The target is arsenate reductase.

Target sequence: MSNITIYHNPACGTSRNTLEMIRNSGSEPTIIHYLETPPSHDELVKLIADMGLTVREVLRKNVEPYEQLELDDDRFSDEQLIGFMLQFPILINRPIVVTPMGTRLCRPSEVVLDILPESQRGAFSKEDGERVVDDHGKKIKPSRE

Starting minibinder: MLEALIEEFERAAREGRLASRSNALIDRMARLAKREGKEEEIIRRIRALAEDPELPEPLRIYAETMLRRFRRVIAQ

Predicted starting complex, target first:
Amino acid sequence: MSNITIYHNPACGTSRNTLEMIRNSGSEPTIIHYLETPPSHDELVKLIADMGLTVREVLRKNVEPYEQLELDDDRFSDEQLIGFMLQFPILINRPIVVTPMGTRLCRPSEVVLDILPESQRGAFSKEDGERVVDDHGKKIKPSRE
Amino acid sequence: MLEALIEEFERAAREGRLASRSNALIDRMARLAKREGKEEEIIRRIRALAEDPELPEPLRIYAETMLRRFRRVIAQ
């Protein structure tokens, strides 16, 4: 049994596709609905550090709190940004996946394939029909555009 | 009308949330406050939220942000 956790938003297509790729590797993850049960301060700090991202790279844009708090302005410290994420969890970008192999912000969803301990059990297509994994369990190269 | 708008802003902050459509709300409050000569009263009420030790810091910073916006609009 693999120890996999996904910070999941079921209203988000990227989050749903990521969850299904975890399942397609034969694992059932612990699902955290972070909008209802957000991480603690220390948990969020560790997640961001483990992803190797800046705090700003984890901020979700195009949501009402981002505009209302004027977060495009660079006057805010990382600690203040983390405070905003904790107060308004919609600001936390998603999904975040933790496995024994690492922690990633899975945007696009196929990033999760880099940290799954087990291979895909078959071909996988996103909900919109985009093919991601072929019949041999290998990631399909994105189209050039 | 002005009183209802500032009361909604205050209520949202005290409930731990952002007021819906904050920018539009603040802009309307600023225009009404200017028309009614109540700019200083509204400034004091928003600043009281920004300085309220019972509010979490993110909400105090939100109030500061909205106060800056209010001042910009009344200066126009």
């Amino acid at each position: 049994m693999s120890n996999i956790t996904i910070y999941h938003n079921p209203a988000c297509g990227t989050s749903r596709n990521t969850l299904e790729m975890i399942r397609n590797s034969g694992s059932e993850p612990t699902i955290i609905h972070y909008l209802e049960t957000p991480p603690s301060h220390d948990e969020l700090v560790k997640l961001i550090a483990d992803m190797g991202l800046t705090v700003r790279e984890v901020l979700r844009k195009n949501v009402e709190p981002y505009e209302q708090l004027e977060l495009d302005d660079d006057r805010f410290s990382d600690e203040q940004l983390i405070g905003f994420m904790l107060q308004f969890p919609i600001l936390i970008n998603r999904p975040i996946v933790v496995t024994p192999m690492g922690t990633r912000l899975c945007r696009p969803s196929e990033v999760v394939l880099d940290i799954l301990p087990e291979s895909q059990r078959g071909a996988f297509s996103k909900e919109d029909g985009e093919r991601v994994v072929d019949d041999h369990g290998k990631k399909i190269k994105p189209s050039r555009e | 009308m002005l009183e209802a708008l500032i009361e909604e802003f205050e209520r949202a902050a005290r409930e731990g949330r952002l007021a819906s459509r904050s920018n539009a709300l603040i802009d309307r409050m600023a225009r009404l406050a200017k028309r009614e000569g109540k700019e200083e009263e509204i400034i004091r009420r928003i600043r009281a939220l920004a300085e309220d030790p019972e509010l979490p810091e993110p909400l105090r910073i939100y109030a500061e942000t909205m106060l800056r916006r209010f001042r910009r609009v009344i200066a126009q």

Every structure and every effect on binding here comes from computation, not from experiment.

## Trial 1: Ser22Ala and Arg28Glu

We begin with two binder mutations, Ser22Ala and Arg28Glu, both in helix 2. Ser22 hydrogen-bonds to target Gln68, while Arg28 makes no lasting contact. The predicted annotation is affinity-neutral, so the starting design remains our baseline. Ala22 loses the bond but still touches Gln68, and binder Met66 joins it there, perhaps compensating.

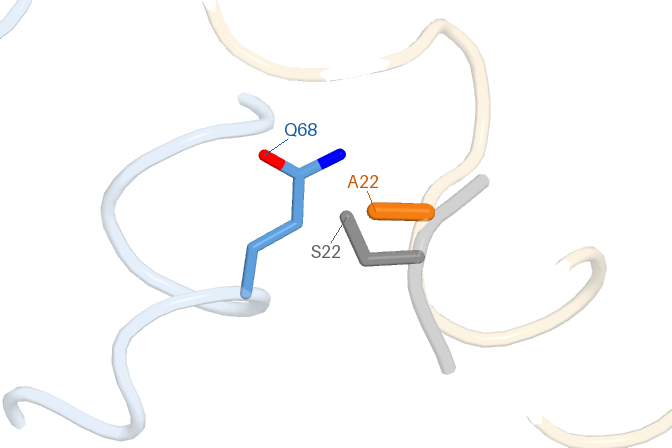
Ser22Ala, with the old side chain gray, the new one orange and target Gln68 blue. Here and below, any dashes link polar atoms that lie close in one sampled model; the description keeps to bonds found in a majority of the models.

## Trial 2: Arg21Asn

Arg21Asn changes a loop residue whose backbone hydrogen-bonds to target Glu64. On this prediction, it would make binding no different, and we keep arginine. Asparagine makes the same backbone bond, which probably explains the tolerance.

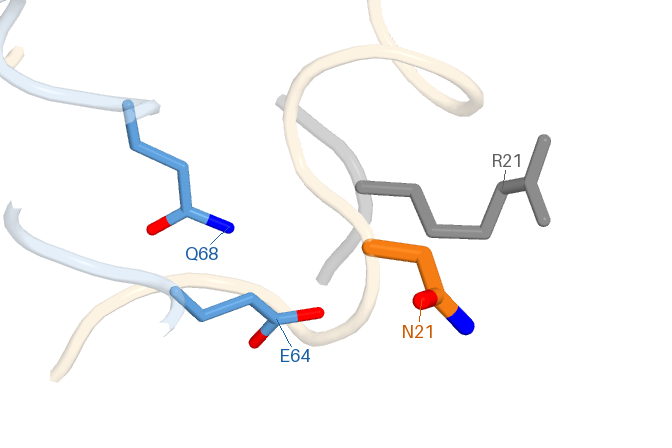
Arg21Asn beside target Glu64 and Gln68.

## Trial 3: Pro58Met and Thr65Val

Now to helix 4, with Pro58Met and Thr65Val. Pro58 rests against target Gly83, Phe84 and Gln87, and Thr65 against Glu70. If the binder undergoes both mutations, the complex is expected to form less readily. Those contacts survive, and Val65 adds target Leu69, so the contacts don't explain the loss.

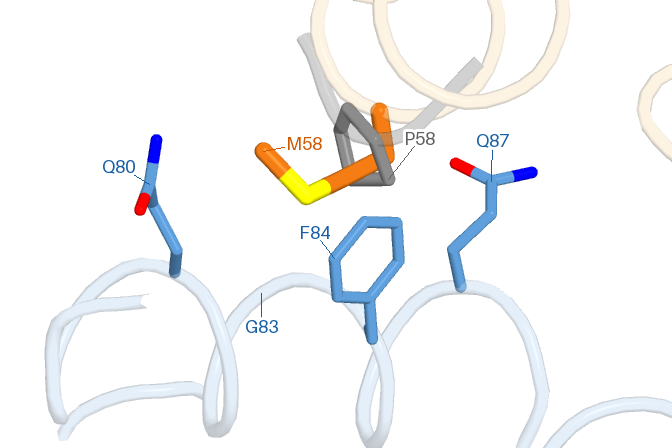
Pro58Met with target Gln80, Gly83, Phe84 and Gln87.

## Trial 4: Ser22Ala

Here Ser22Ala comes alone, removing the hydroxyl that bonds to target Gln68. When it is applied, modelled binding should persist essentially unchanged, so the baseline stays. Ala22 only grazes target Glu64 and Gln68, and binder Met66 meets Gln68 as Leu18 leaves it. The serine's bond looks dispensable.

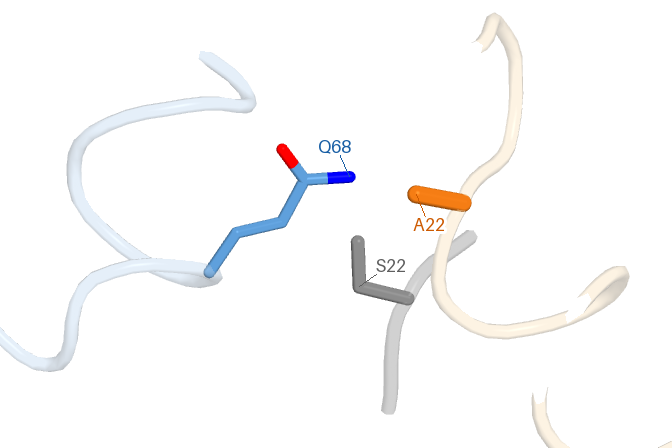
Ser22Ala next to target Gln68.

## Trial 5: Ala19Thr and Pro58Ser

Ala19Thr alters a loop residue whose backbone bonds to target Gln68, and Pro58Ser replaces the proline against target Gly83, Phe84 and Gln87. The pair is a predicted loss for binding. Ser58 misses Gly83, and the binder loop gives up its backbone bonds to Gln68 and Glu64. New contacts from binder Asn23 and Tyr62 apparently cannot make up for that.

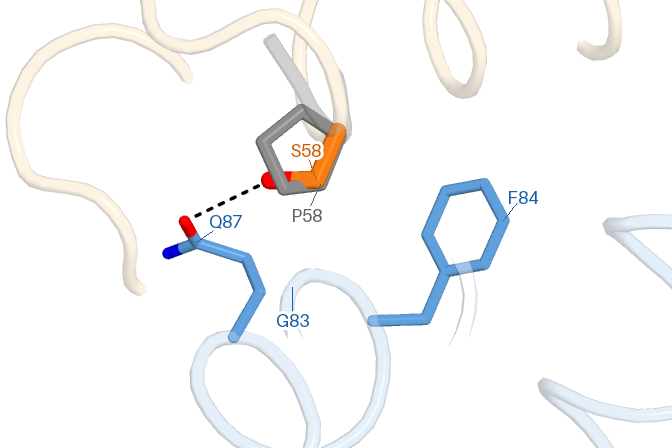
Pro58Ser with target Gly83, Phe84 and Gln87.

## Trial 6: Arg21Asn and Ile61Tyr

Arg21Asn returns, at the backbone bond to target Glu64, together with Ile61Tyr in helix 4, where isoleucine lies against target Phe76 and Phe84. In the model, this variant seems to bind less strongly than the baseline. Tyr61 keeps both rings and adds a hydrogen bond to target Arg75. Since Arg21Asn alone is neutral, suspicion falls on tyrosine, possibly too bulky or polar for this patch.

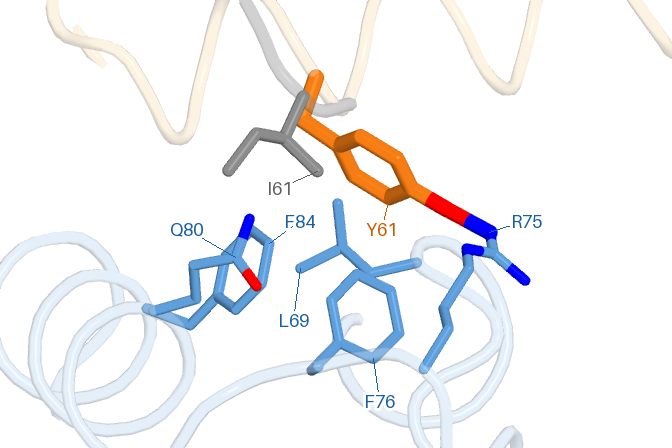
Ile61Tyr among target Leu69, Arg75, Phe76, Gln80 and Phe84.

## Trial 7: Ala13Val and Leu18Ile

Next come Ala13Val and Leu18Ile. Ala13, in helix 1, has no regular partner on the target, while loop residue Leu18 touches target Pro65, Gln68 and Phe88. The computed annotation is affinity-enhancing, and both mutations enter the baseline. Val13 stays off the interface, and Ile18 keeps Pro65 and Phe88. Branching nearer the backbone may suit those nonpolar rings.

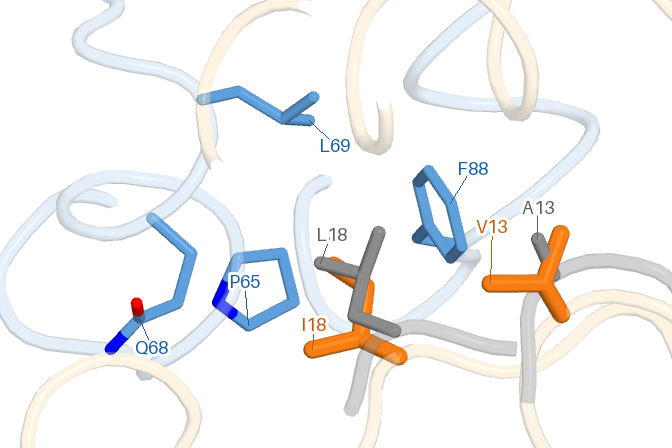
Leu18Ile and Ala13Val, with target Pro65, Gln68, Leu69 and Phe88.

## Trial 8: Ile18Leu

Ile18Leu restores leucine where isoleucine meets target Pro65 and Phe88, leaving binder Val13 in place. On this prediction, the reversal would make binding weaker, so Ile18 stays. Leucine reaches the same partners. This isolates a benefit from isoleucine, and because the two are isomers, shape is the likely reason.

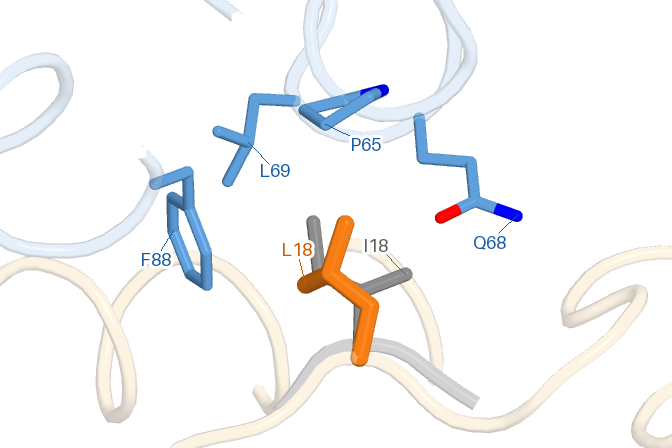
Ile18Leu with target Pro65, Gln68, Leu69 and Phe88.

## Trial 9: Ala19Val and Ser22Ala

Consider Ala19Val with Ser22Ala. In this baseline, Ala19 just brushes target Glu64, and Ser22 leans on Gln68. If the binder takes both, the complex is predicted to form more readily, and we carry them forward. Val19's backbone bonds to Gln68, Ala22 stays against it, and binder Tyr62 now touches it and hydrogen-bonds to it. The gain plausibly comes from surrounding that glutamine. Ser22Ala's earlier neutrality points toward valine, though valine is never tested alone.

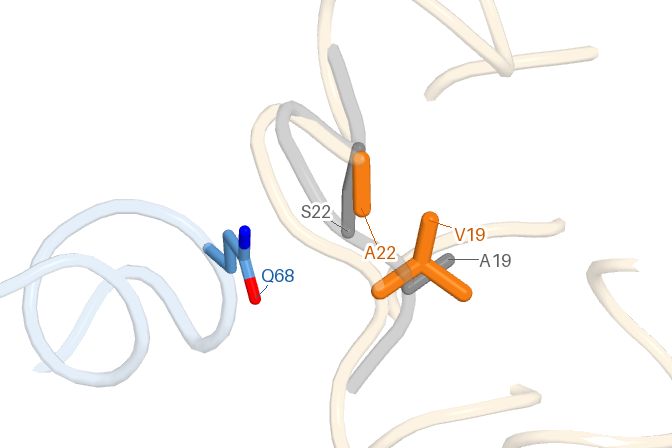
Ser22Ala and Ala19Val around target Gln68.

## Trial 10: Arg21Ile and Met66Arg

Arg21Ile changes the residue whose backbone holds target Glu64, and Met66Arg replaces a helix 4 contact with target Gln68. When they are applied, predicted binding should weaken. Both new residues hydrogen-bond to Gln68, but the Glu64 bond goes, as do the backbone bonds from binder Gly16 and Val19. The rearranged loop contacts may cost more than they bring.

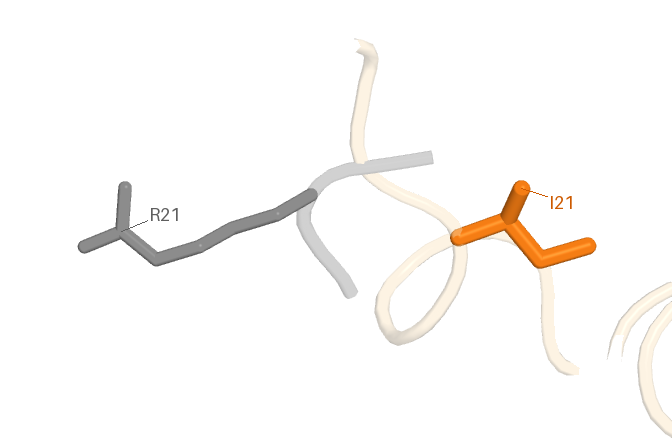
Arg21Ile, with the old binder laid onto the new pose.

## Trial 11: Ala22His and Leu59Arg

Take Ala22His and Leu59Arg. Ala22 sits against target Gln68, and Leu59, in helix 4, against Gln87 and Phe88. Together they are a large predicted loss for binding. The model cannot place the binder reliably, so we have no contacts to read. Crowding at Gln68 or a charge beside Phe88 could be responsible.

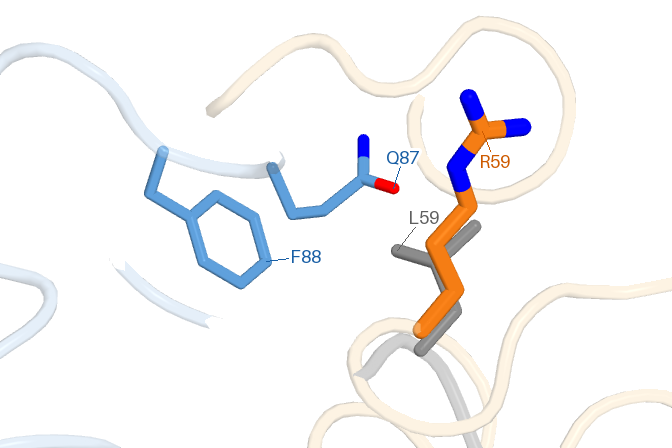
Leu59Arg with target Gln87 and Phe88.

## Trial 12: Thr65His

Thr65His puts a ring where threonine touches target Leu69 and Glu70. By computation, this variant seems to bind far less strongly than the baseline. Histidine adds hydrogen bonds to target Glu70 and the Gln68 backbone. However, binder Arg72 loses its salt bridge to Glu70, Tyr62 its bond to Gln68, and Ile61 its contact with Phe76. The larger residue appears to gain bonds at its neighbours' expense.

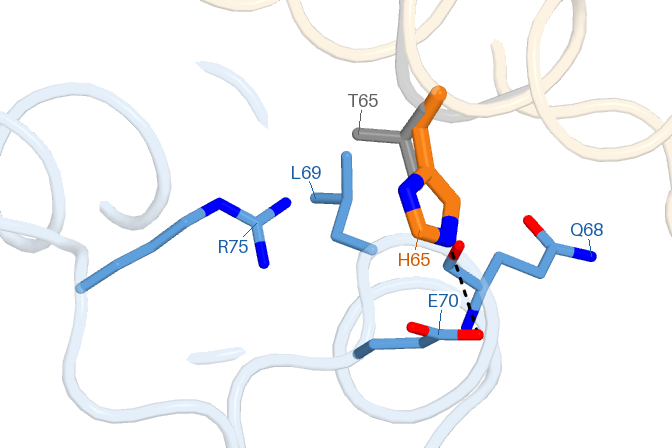
Thr65His among target Gln68, Leu69, Glu70 and Arg75.

## Trial 13: Val19His

Back in the loop, Val19His changes a residue whose backbone bonds to target Gln68. The predicted annotation is strongly affinity-reducing. His19 only skims target Glu64 and Gln68, and binder Tyr62 lets go of Gln68 too. So a side chain can matter even when the backbone makes the bond, probably by influencing how the loop sits.

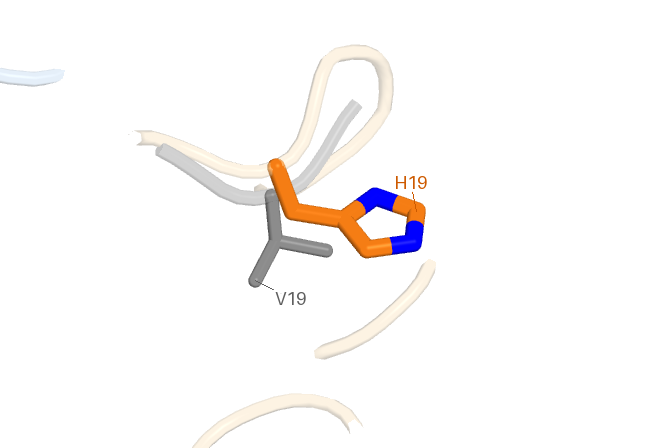
A close view of Val19His.

## Trial 14: Arg21Gly and Leu25Met

Now we pair Arg21Gly with Leu25Met. Arg21 has its backbone bond to target Glu64, and Leu25, in helix 2, has no persistent contact. On this prediction, the pair would make binding stronger, and it joins the baseline. Gly21 keeps the bond, binder Ser20 adds another to Glu64, and Met25 remains off the interface. Glycine's flexibility may let the loop settle, but we cannot separate the two mutations.

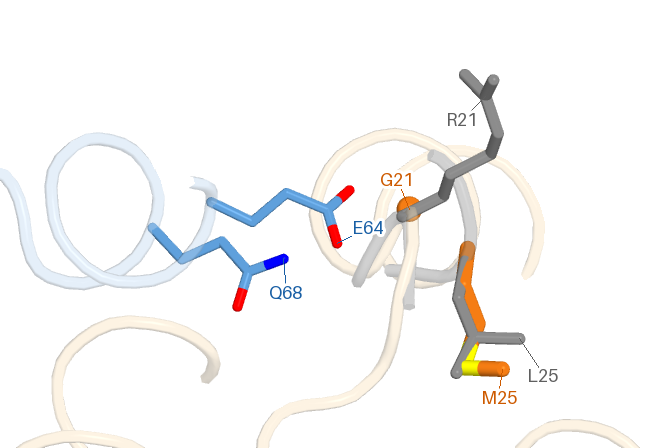
Arg21Gly and Leu25Met, with target Glu64 and Gln68.

## Trial 15: Ala22Glu and Thr65Ile

Ala22Glu changes a contact with target Gln68, and Thr65Ile one with Leu69 and Glu70. If the binder undergoes both, the complex is expected to form far less readily. Ile65 keeps its partners, but Glu22 hardly reaches Gln68. Binder Tyr62 loses its hydrogen bond, Met66 its contact and Arg72 its salt bridge, suggesting that added bulk or charge unsettles the surrounding fit.

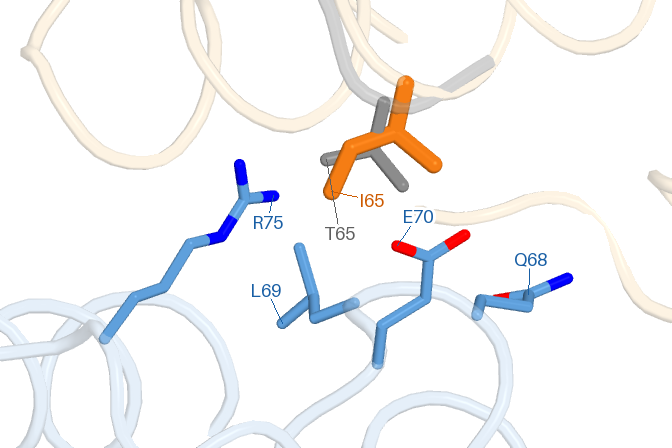
Thr65Ile among target Gln68, Leu69, Glu70 and Arg75.

## Trial 16: Ile18Val and Tyr62Phe

Next are Ile18Val and Tyr62Phe. Ile18 touches target Pro65 and Phe88, while Tyr62 lies against Gln68 and Leu69, hydrogen-bonding to the former. The pair is a computed loss for binding. Val18 no longer reaches Pro65, and Phe62 keeps its packing but lacks the hydroxyl for the bond. Either could account for the result.

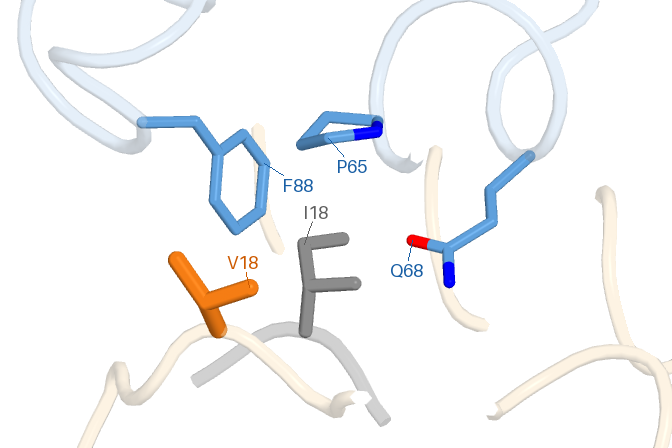
Ile18Val with target Pro65, Gln68 and Phe88.

## Trial 17: Leu5Tyr

Leu5Tyr sits in helix 1, where leucine makes no sustained contact with the target. In the prediction, this variant seems to bind more strongly than the baseline, and replaces it. Tyr5 also stays off the interface, but binder Ile18 gains contact with target Gln68. The effect is presumably indirect, perhaps through the binder's own packing.

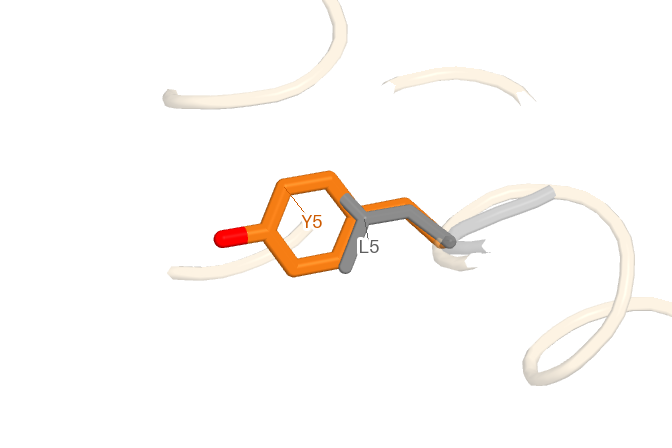
A close view of Leu5Tyr.

## Trial 18: Ala22Tyr and Ile61Met

Ala22Tyr changes the residue against target Gln68, and Ile61Met the one against Phe76 and Phe84. When they are applied, modelled binding should weaken, so the baseline stands. Both keep their partners, and Met61 adds target Gln80. Yet the binder loop loses its bonds to Glu64, and Leu59 leaves target Phe88, as though the new side chains shift the binder.

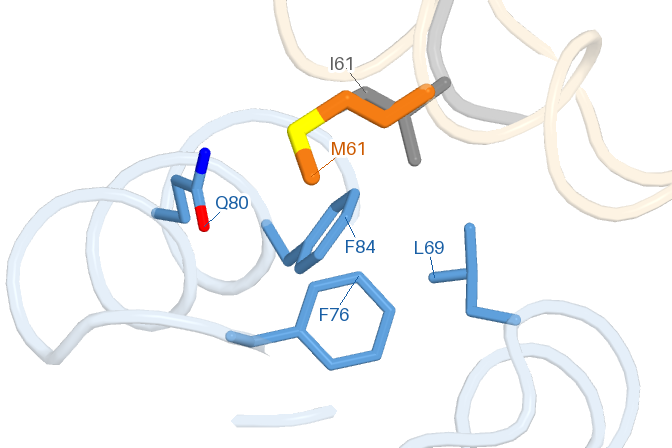
Ile61Met among target Leu69, Phe76, Gln80 and Phe84.

## What this target wants

The best design carries Leu5Tyr, Ala13Val, Leu18Ile, Ala19Val, Arg21Gly, Ser22Ala and Leu25Met. It is predicted to bind far better than the start, with a confidently modelled interface.

Its sequence: MLEAYIEEFERAVREGRIVSGANAMIDRMARLAKREGKEEEIIRRIRALAEDPELPEPLRIYAETMLRRFRRVIAQ

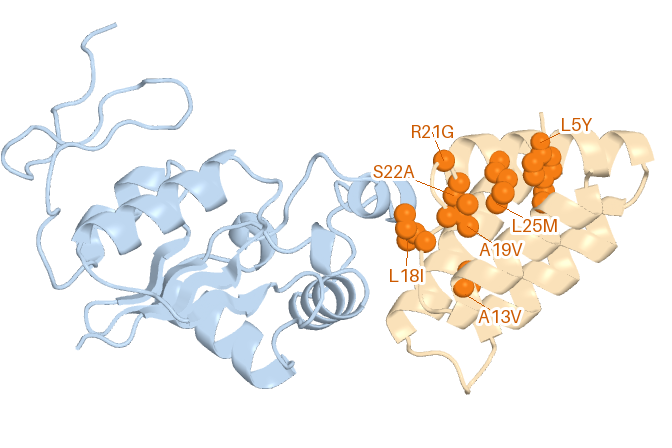
The final complex, with the target pale blue, the binder pale orange and side chains that differ from the start as orange spheres.

The predictions favor a binder loop that hydrogen-bonds through its backbone, from Gly16 to target Gln87, Val19 to Gln68 and Gly21 to Glu64, helped by binder Ser20. They prefer isoleucine at binder position 18, against target Pro65 and Phe88, with compact valine at 19 and a small residue at 22.

Along helix 4, they favor keeping nonpolar Pro58, Leu59 and Ile61 over the target's phenylalanines, Tyr62 and Met66 at target Gln68, small Thr65 by target Leu69, and positive Arg72 paired with target Glu70.

They disfavor histidine at binder positions 19 and 65. Larger residues at 22 or 61, arginine at 59 and replacing Pro58 also look risky, though that evidence comes from paired mutations. Above all, the predictions favor preserving the bonds around target Glu64, Gln68 and Glu70 over adding contacts that displace them.